The target, an antibiotic biosynthesis monooxygenase from Leucobacter luti (possibly one domain of it), reads: MQRARIRFVERISKEMSGAGIPELREQIEAQCPPGFMAVSAPYRKSPGENEDAMQVTATYERRDSMREIEGETREELDAQVPEGWQVLGIWRD

Our starting design, a minibinder of 90 residues, reads: QNYKIKDIRAEKVVVKGDKVTIYLRYRIEGDDKPYKATIYYDKKTLNAIVESEKGPMPYDLNEFYIFFGDEKELLIKFIESGKELKVKLQ

Predicted starting complex, target first:
């Protein structure tokens, strides 16, 4: 018997700019929608500002739509995953 | 059922393009036995899947975030314990 946790995939991207990485980290946290968590924020230099100015596209992922499913095989688990959902983890009993 | 991680570390990291495999070793409170888990992470899709060996499953392995902001490392944040684990990619 195997168990899997699955979650509905919903992602939101937000673009932000600031004077440097510490400022952007604060913005990333402050702008996180309820029920979401930041999962990516690669930093880039801002071409229209001073040389130290940075920008980021922060991606947030919904974290409050989690379910648990069971199956005897990996194939049985995969067949139960609805369209738009992803597997987060697999455990064996 | 709500097993708390006592310690956790990345034992080995394998990077192949956008795919990162992280081999974890951990212990839980009240149990001195070492346990293993593997995180399969895809930098392109941002998907992370954890598989663990048979045994107690700490909540931290179900509730973590992988933050990718630097191409040289990942940050794993475990929600239950508040622990953070930096994983060098190269």
């Amino acid at each position: 018997m195997q168990r899997a946790r699955i979650r509905f995939v919903e992602r939101i991207s937000k673009e932000m700019s600031g004077a440097g990485i510490p400022e952007l980290r604060e913005q990333i946290e402050a702008q996180c929608p309820p029920g979401f968590m930041a999962v990516s924020a690669p930093y880039r230099k801002s071409p229209g500002e001073n040389e130290d100015a940075m920008q980021v596209t922060a991606t947030y992922e919904r974290r409050d739509s989690m379910r648990e499913i069971e199956g005897e095989t990996r194939e049985e688990l995969d067949a139960q995953v609805p369209e738009g959902w992803q597997v987060l983890g697999i455990w064996r009993d | 059922q709500n097993y708390k991680i006592k310690d956790i570390r990345a034992e080995k990291v394998v990077v192949k393009g956008d795919k990162v495999t992280i081999y974890l070793r951990y212990r839980i409170e009240g149990d001195d036995k070492p346990y293993k888990a593997t995180i399969y992470y895809d930098k392109k899709t941002l998907n992370a899947i954890v598989e663990s060996e048979k045994g107690p499953m700490p909540y931290d392995l179900n509730e973590f975030y992988i933050f990718f902001g630097d191409e040289k490392e990942l940050l794993i944040k475990f929600i239950e314990s508040g622990k953070e684990l930096k994983v060098k990619l190269q």

The site lies mostly on the target's strands, around M37 to A41 and V87 to W91, with helices, loops and several arginines nearby. The binder meets it chiefly with its fourth and fifth strands and the loop between them. Every structure and binding effect here comes from computation, and none from measurement. Each step makes one or more swaps in the best design so far, which we call the parent.

Following N to E at position 47, M to V at position 57 and F to E at position 67, the target is predicted to be bound worse than by the parent. In the parent, N47 on the fourth strand hydrogen-bonds to the target's R11, M57 in the loop rests on its W91, and F67 on the fifth strand lies against its A41. The variant has no reliable pose, so we cannot tell which swap hurts.

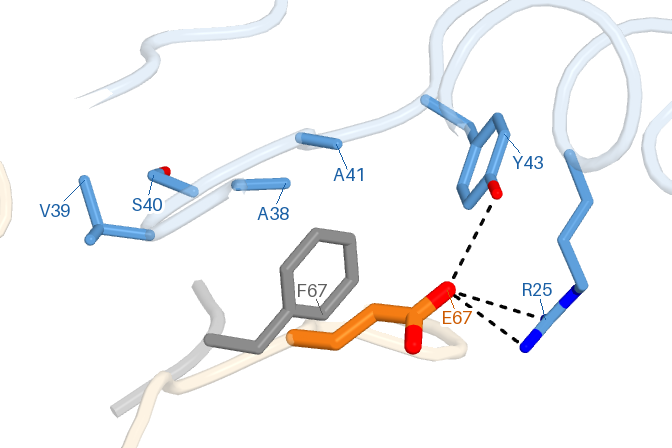
F to E at position 67 near the target's A41 and Y43, with the old side chain gray, the new one orange and the target's residues blue. In every panel, a dashed line is a polar contact in that particular model; the text counts only contacts that most of the models share.

Swap Y to D at position 65, and the binder is expected to bind less readily. The tyrosine, on the fifth strand, lies against the target's M37 and R63. Aspartate might seem a good partner for an arginine, but no dependable pose emerges. A short, charged side chain probably cannot replace the ring's nonpolar surface.

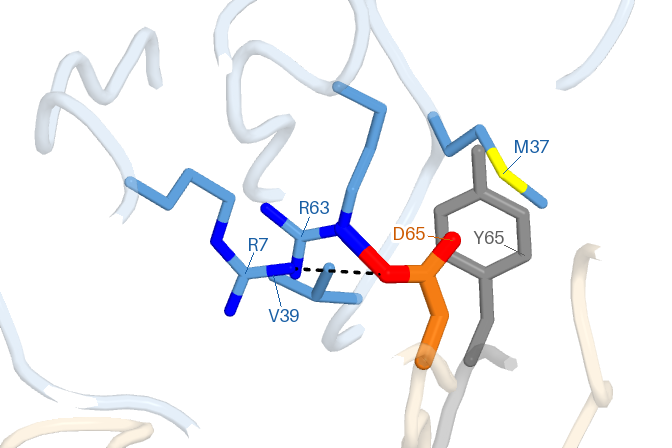
Y to D at position 65, with the target's M37, V39 and R63.

The variant with K to Q at position 54, M to F at position 57 and Y to P at position 65 shows poorer predicted binding. The loop's K54 only grazes the target's R92, while M57 and Y65 supply the packing we have seen. Again the pose is uncertain. Proline lacks the backbone NH used in strand pairing, which makes it a suspect, though it does not come alone.

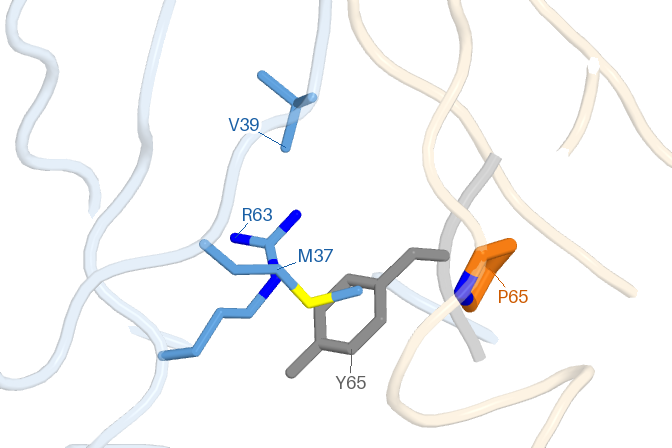
Y to P at position 65, beside the target's M37, V39 and R63.

After L to V at position 61, the model has the target bound better than by the parent. This fifth-strand leucine just brushes the target's W91, and valine makes no lasting contact at all. Meanwhile the binder's P56 replaces M57 against W91. Valine favors strands and may help the neighboring loop settle, but the contacts do not establish that. This design becomes the parent.

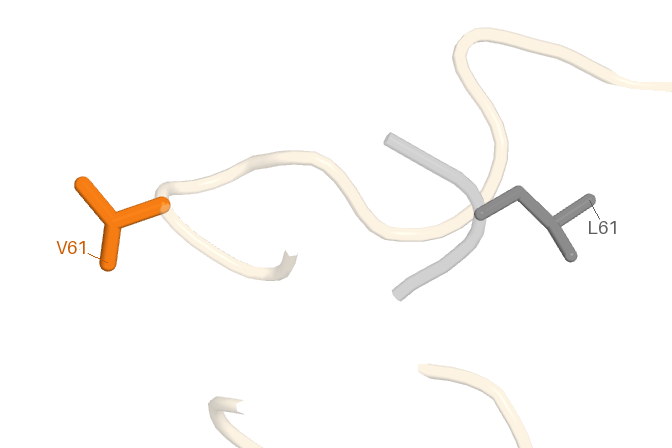
L to V at position 61, with the old binder laid onto the new pose and no target residue near enough to draw.

Make it S to V at position 52, and the binder should bind about as before. Both residues pair the fourth strand with the target's I90 through the backbone, which may be why the side chain matters little here. The binder's M57 takes W91 back from P56 and its E63 gains a salt bridge to the target's R7, with no net benefit. We keep the parent.

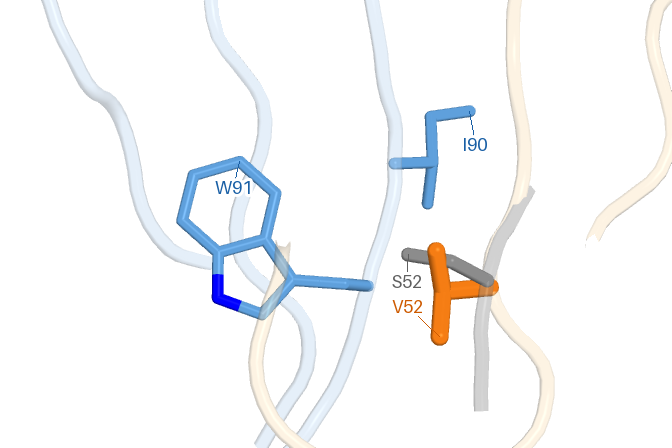
S to V at position 52, next to the target's I90 and W91.

Combining N to Y at position 2, N to H at position 47 and Y to I at position 65 leaves computed binding essentially unchanged. Position 2, in a loop, stays off the target. Histidine gives up the asparagine's hydrogen bonds to the target's R11 and Q86, instead leaning on Q86 and bonding to the backbone of V87. Isoleucine keeps the tyrosine's packing on M37 and A38, though not V39. The parent stands.

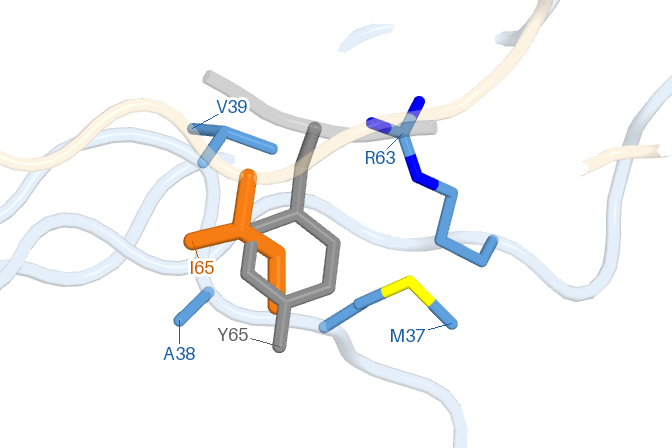
Y to I at position 65, with the target's M37, A38, V39 and R63.

With I to Y at position 66, G to W at position 69 and L to Q at position 75, we expect the target to be bound worse than by the parent. All three originals touch it only lightly. Y66, on the fifth strand, now reaches the target's V39, and W69, in the next loop, covers P42 and pairs with the backbone of Y43. Q75, on the sixth strand, still skims R25. The binder's F68 loses P42, so the added bulk may displace packing that was already there.

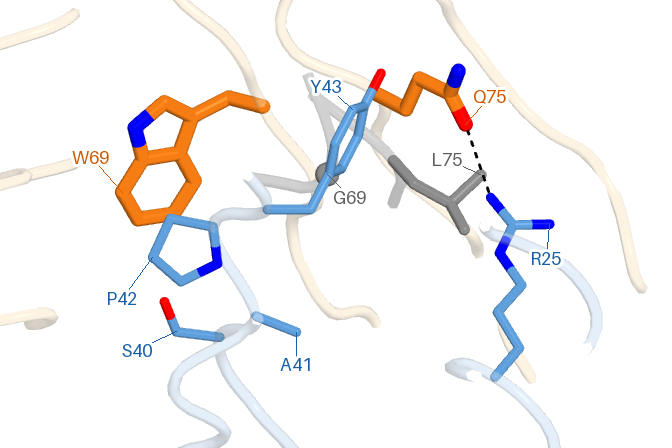
G to W at position 69 and L to Q at position 75, with the target's R25, A41, P42 and Y43.

Put in N to F at position 47, F to A at position 67 and D to L at position 70, and the binder is predicted to bind far less readily. Phenylalanine cannot make the asparagine's hydrogen bonds to the target's R11 and Q86, alanine removes the ring lying on A41, and leucine replaces a loop charge at the edge of Y43. With no trustworthy pose, we cannot divide the blame.

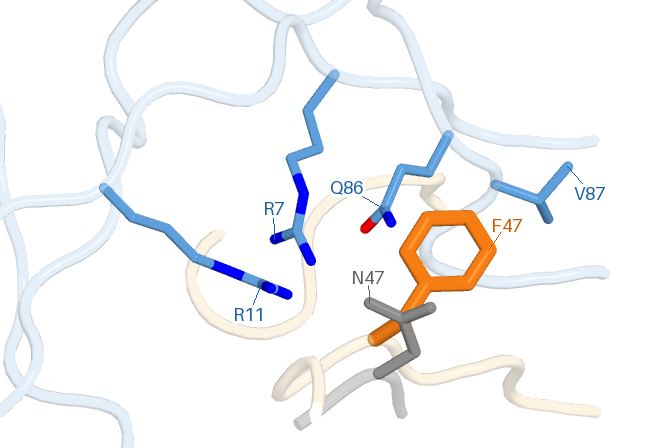
N to F at position 47, laid onto the earlier design's pose, near the target's R11, Q86 and V87.

The variant with Y to M at position 65 shows weaker modelled binding. Tyrosine packs against the target's M37, A38 and V39, whereas methionine leaves M37 and only skims A38 through S40. Being hydrophobic is apparently not enough. Isoleucine, tolerated alongside other swaps, kept hold of M37, so a stiffer shape may matter in this pose.

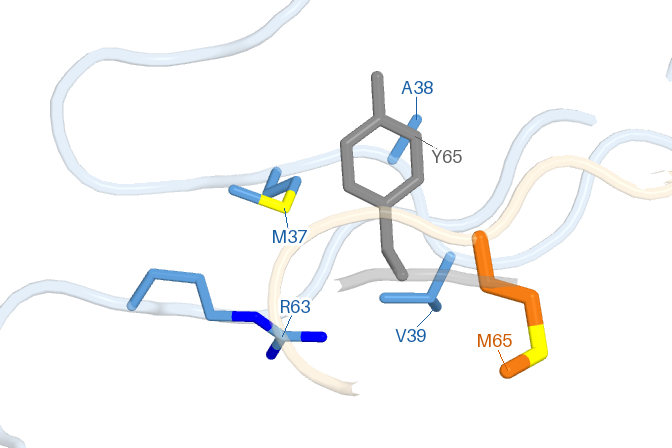
Y to M at position 65, with the target's M37, A38 and V39.

Following F to S at position 68, the target is predicted to be bound about as well as by the parent. At this end of the fifth strand, we lose a ring on the target's P42, and the serine makes a backbone hydrogen bond with A41. The two may roughly cancel. The parent keeps its phenylalanine.

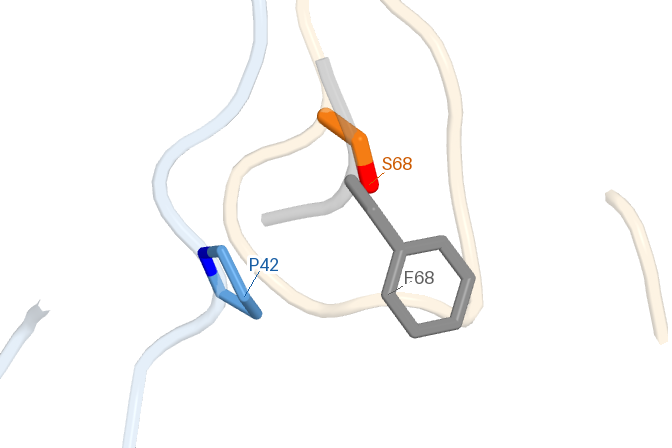
F to S at position 68, beside the target's P42.

Introduce I to L at position 49, S to D at position 52 and F to Y at position 64, and the modelled binder binds less readily. On the fourth strand, leucine keeps the target's V87 but trades I90 for L88 and G89, while aspartate retains the backbone bond to I90. On the fifth, either ring merely brushes R63. The binder's P56 also yields W91 to M57, and its Y65 leaves M37. No single cause stands out.

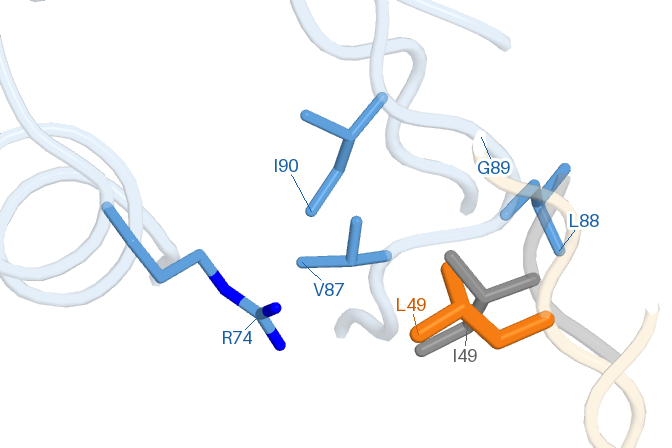
I to L at position 49, with the target's V87, L88, G89 and I90.

The variant with P to M at position 56 shows much poorer predicted binding. The proline sits in the loop against the target's W91, and with methionine no convincing pose is found. Proline both stacks well on aromatic rings and restrains the backbone. Since its contact with W91 was lost at little cost when we changed position 52, shaping the loop may be its larger job.

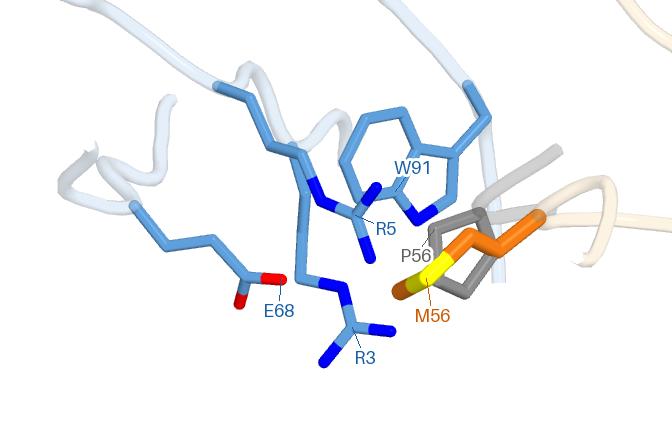
P to M at position 56, near the target's R3, R5, E68 and W91.

After I to Y at position 5, E to V at position 63 and I to E at position 66, the target is expected to be bound better than by the parent. Position 5, in a loop, makes no stable contact either way. On the fifth strand, position 63 leaves the target's M66 and grazes V39. Position 66, formerly just skimming V39 and S40, now forms a salt bridge with the target's helical R25 and packs on Y43.

The pose shifts as well: the binder's N62 bonds to the target's A38 backbone and R63, and F64 settles on A38, while Y65 leaves M37 and A38, and F68 leaves P42. The charge pair is an appealing explanation, but this step alone cannot isolate it. All three swaps go forward.

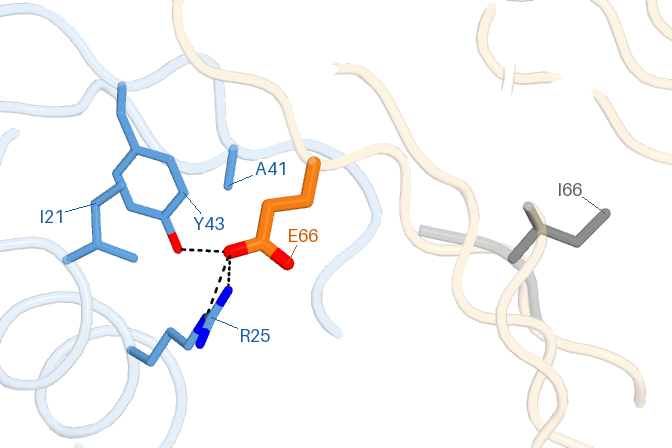
I to E at position 66, with the old binder laid onto the new pose, near the target's I21, R25, A41 and Y43.

Swap F to W at position 64, and the binder is computed to bind less readily. In the shifted pose, phenylalanine lies along the target's strand from A38 to A41. Tryptophan reaches the helix at I28 but loses V39 and S40, which suggests that the larger ring fits the strand less snugly.

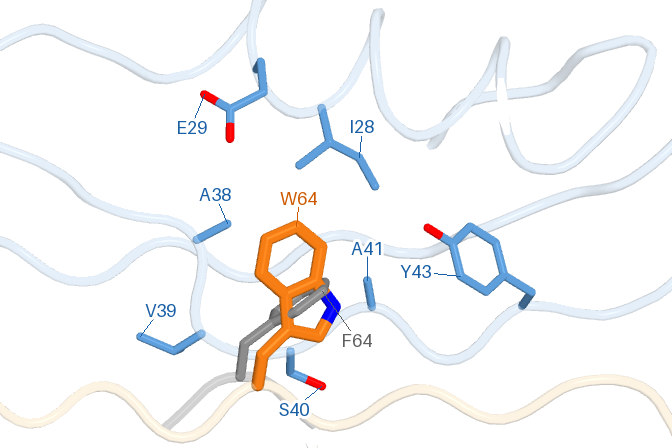
F to W at position 64, with the target's I28 and A38 through A41.

The variant with F to T at position 67 shows far better predicted binding. Phenylalanine rests on the target's P42 and pairs with the backbone of Y43. Threonine gives up that packing, keeps the pairing and adds backbone bonding to A41. A compact, beta-branched residue probably lets the strands close up. Smallness alone may not suffice, since alanine fared badly here, albeit with other swaps and an earlier parent. We carry the threonine forward.

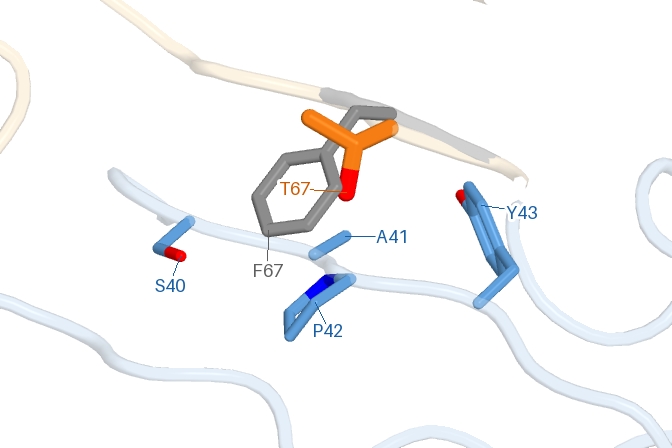
F to T at position 67, alongside the target's S40, A41, P42 and Y43.

Following Q in place of F at position 64, the model has the target bound worse than by the parent. The ring now spans the target's I28 and A38 through A41, and glutamine retains only A38 and V39. A flexible, polar side chain seems a poor cover for this largely nonpolar patch. The binder's K86 also comes near the target's R25, which may add repulsion.

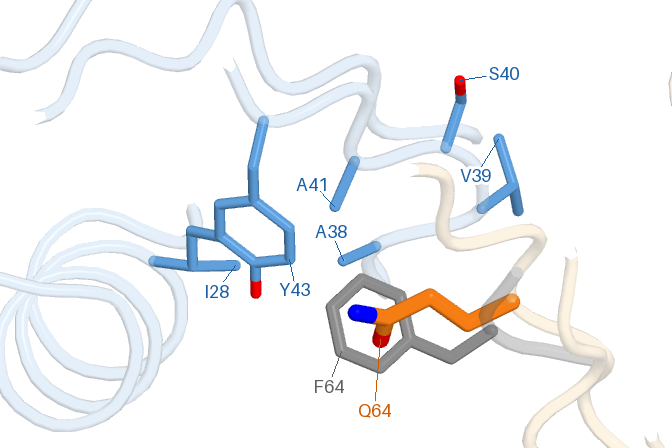
F to Q at position 64, with the target's I28 and A38 through A41.

Make it L to W at position 46, Y to E at position 59 and F to I at position 64, and the binder should bind much as before. On the fourth strand, tryptophan extends the leucine's contact with the target's S40 to R11, V39 and T59. In the loop, glutamate loses the tyrosine's hydrogen bond to R5 and its packing on R5 and W91. Isoleucine holds only A38, and the binder's E51 loses its salt bridge to the target's R74. The tryptophan may offset these losses, but it is never tried alone. The parent stays.

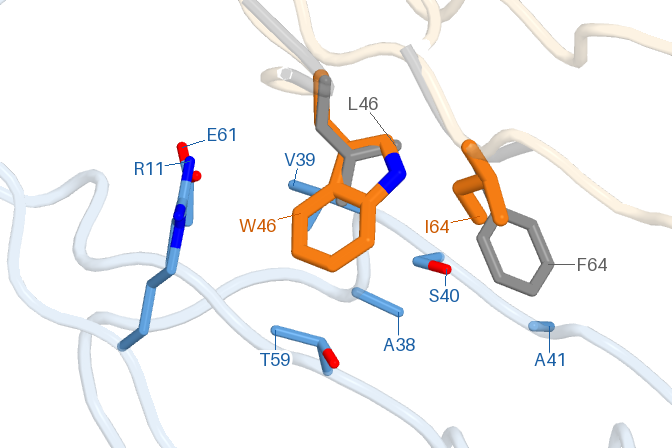
F to I at position 64 and L to W at position 46, with the target's R11, A38 through A41, and T59.

The variant with E to R at position 66 shows much weaker computed binding. Arginine still packs on the target's Y43, but loses the hydrogen bond to it and puts a positive charge beside R25, where the salt bridge was. Next door, the binder's T67 loses its backbone bond to A41, and F68 comes off Y43 and R44. Repulsion plausibly loosens this whole end of the strand.

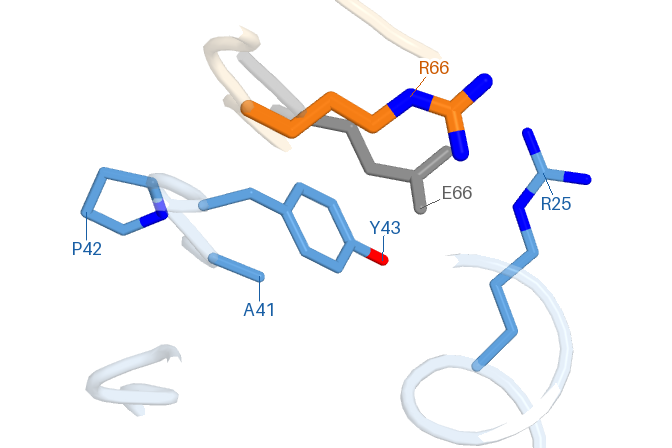
E to R at position 66, facing the target's R25 and Y43.

With A to V at position 48, E to M at position 66 and K to Y at position 77, the target is predicted to be bound far worse than by the parent. Position 48, on the fourth strand, and position 77, on the sixth, remain marginal contacts. Methionine packs on the target's Y43 but makes neither of the glutamate's polar bonds, and the binder's T67 again loses its pairing with A41. Although other swaps come along, this suggests that the glutamate's attraction matters, beyond just avoiding repulsion.

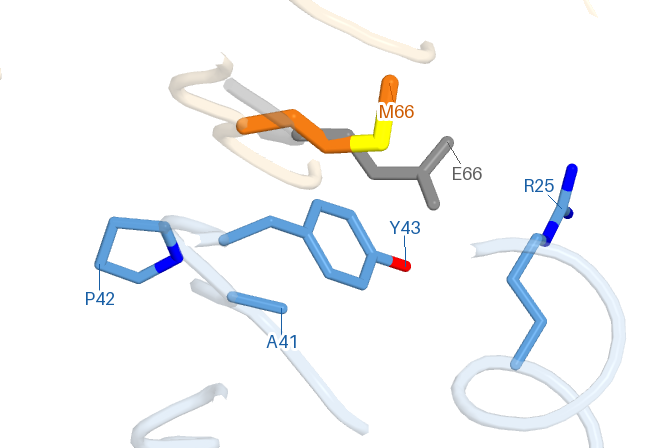
E to M at position 66, near the target's R25, A41, P42 and Y43.

Our best design, then, is the parent we reached with F to T at position 67: QNYKYKDIRAEKVVVKGDKVTIYLRYRIEGDDKPYKATIYYDKKTLNAIVESEKGPMPYDVNVFYETFGDEKELLIKFIESGKELKVKLQ

It also carries I to Y at position 5, L to V at position 61, E to V at position 63 and I to E at position 66. It is predicted to bind far better than the start, with a confidently modelled interface.

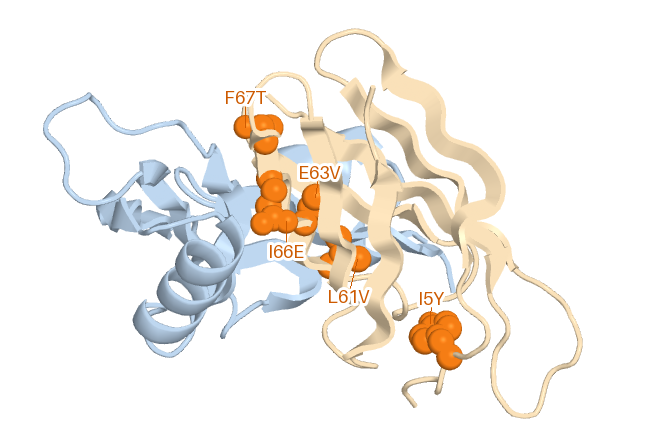
The whole final complex, with the target pale blue, the binder pale orange and the side chains that differ from the start as orange spheres.

So what does this target want? The predictions favor a binder that pairs with it backbone to backbone along two stretches: binder positions 50 and 52 with the target's L88 and I90, and positions 65 and 67 with its V39, A41 and Y43. The clearest side-chain preferences are threonine at 67, an acid at 66 facing the target's R25, and phenylalanine at 64 over its I28 and A38 through A41. They also favor proline at 56 beside the target's W91, valine at 61, and tyrosine, or perhaps isoleucine, at 65. The binder's N47, I49, E51, Y59 and F68 add contacts, with less evidence that each is needed.

The predictions argue against a positive or neutral replacement at 66, tryptophan or glutamine at 64, aspartate or methionine at 65, and methionine at 56. They also warn against assuming that a bigger side chain grips better, since at 67 they much prefer the smaller residue that pairs more fully with the target's backbone.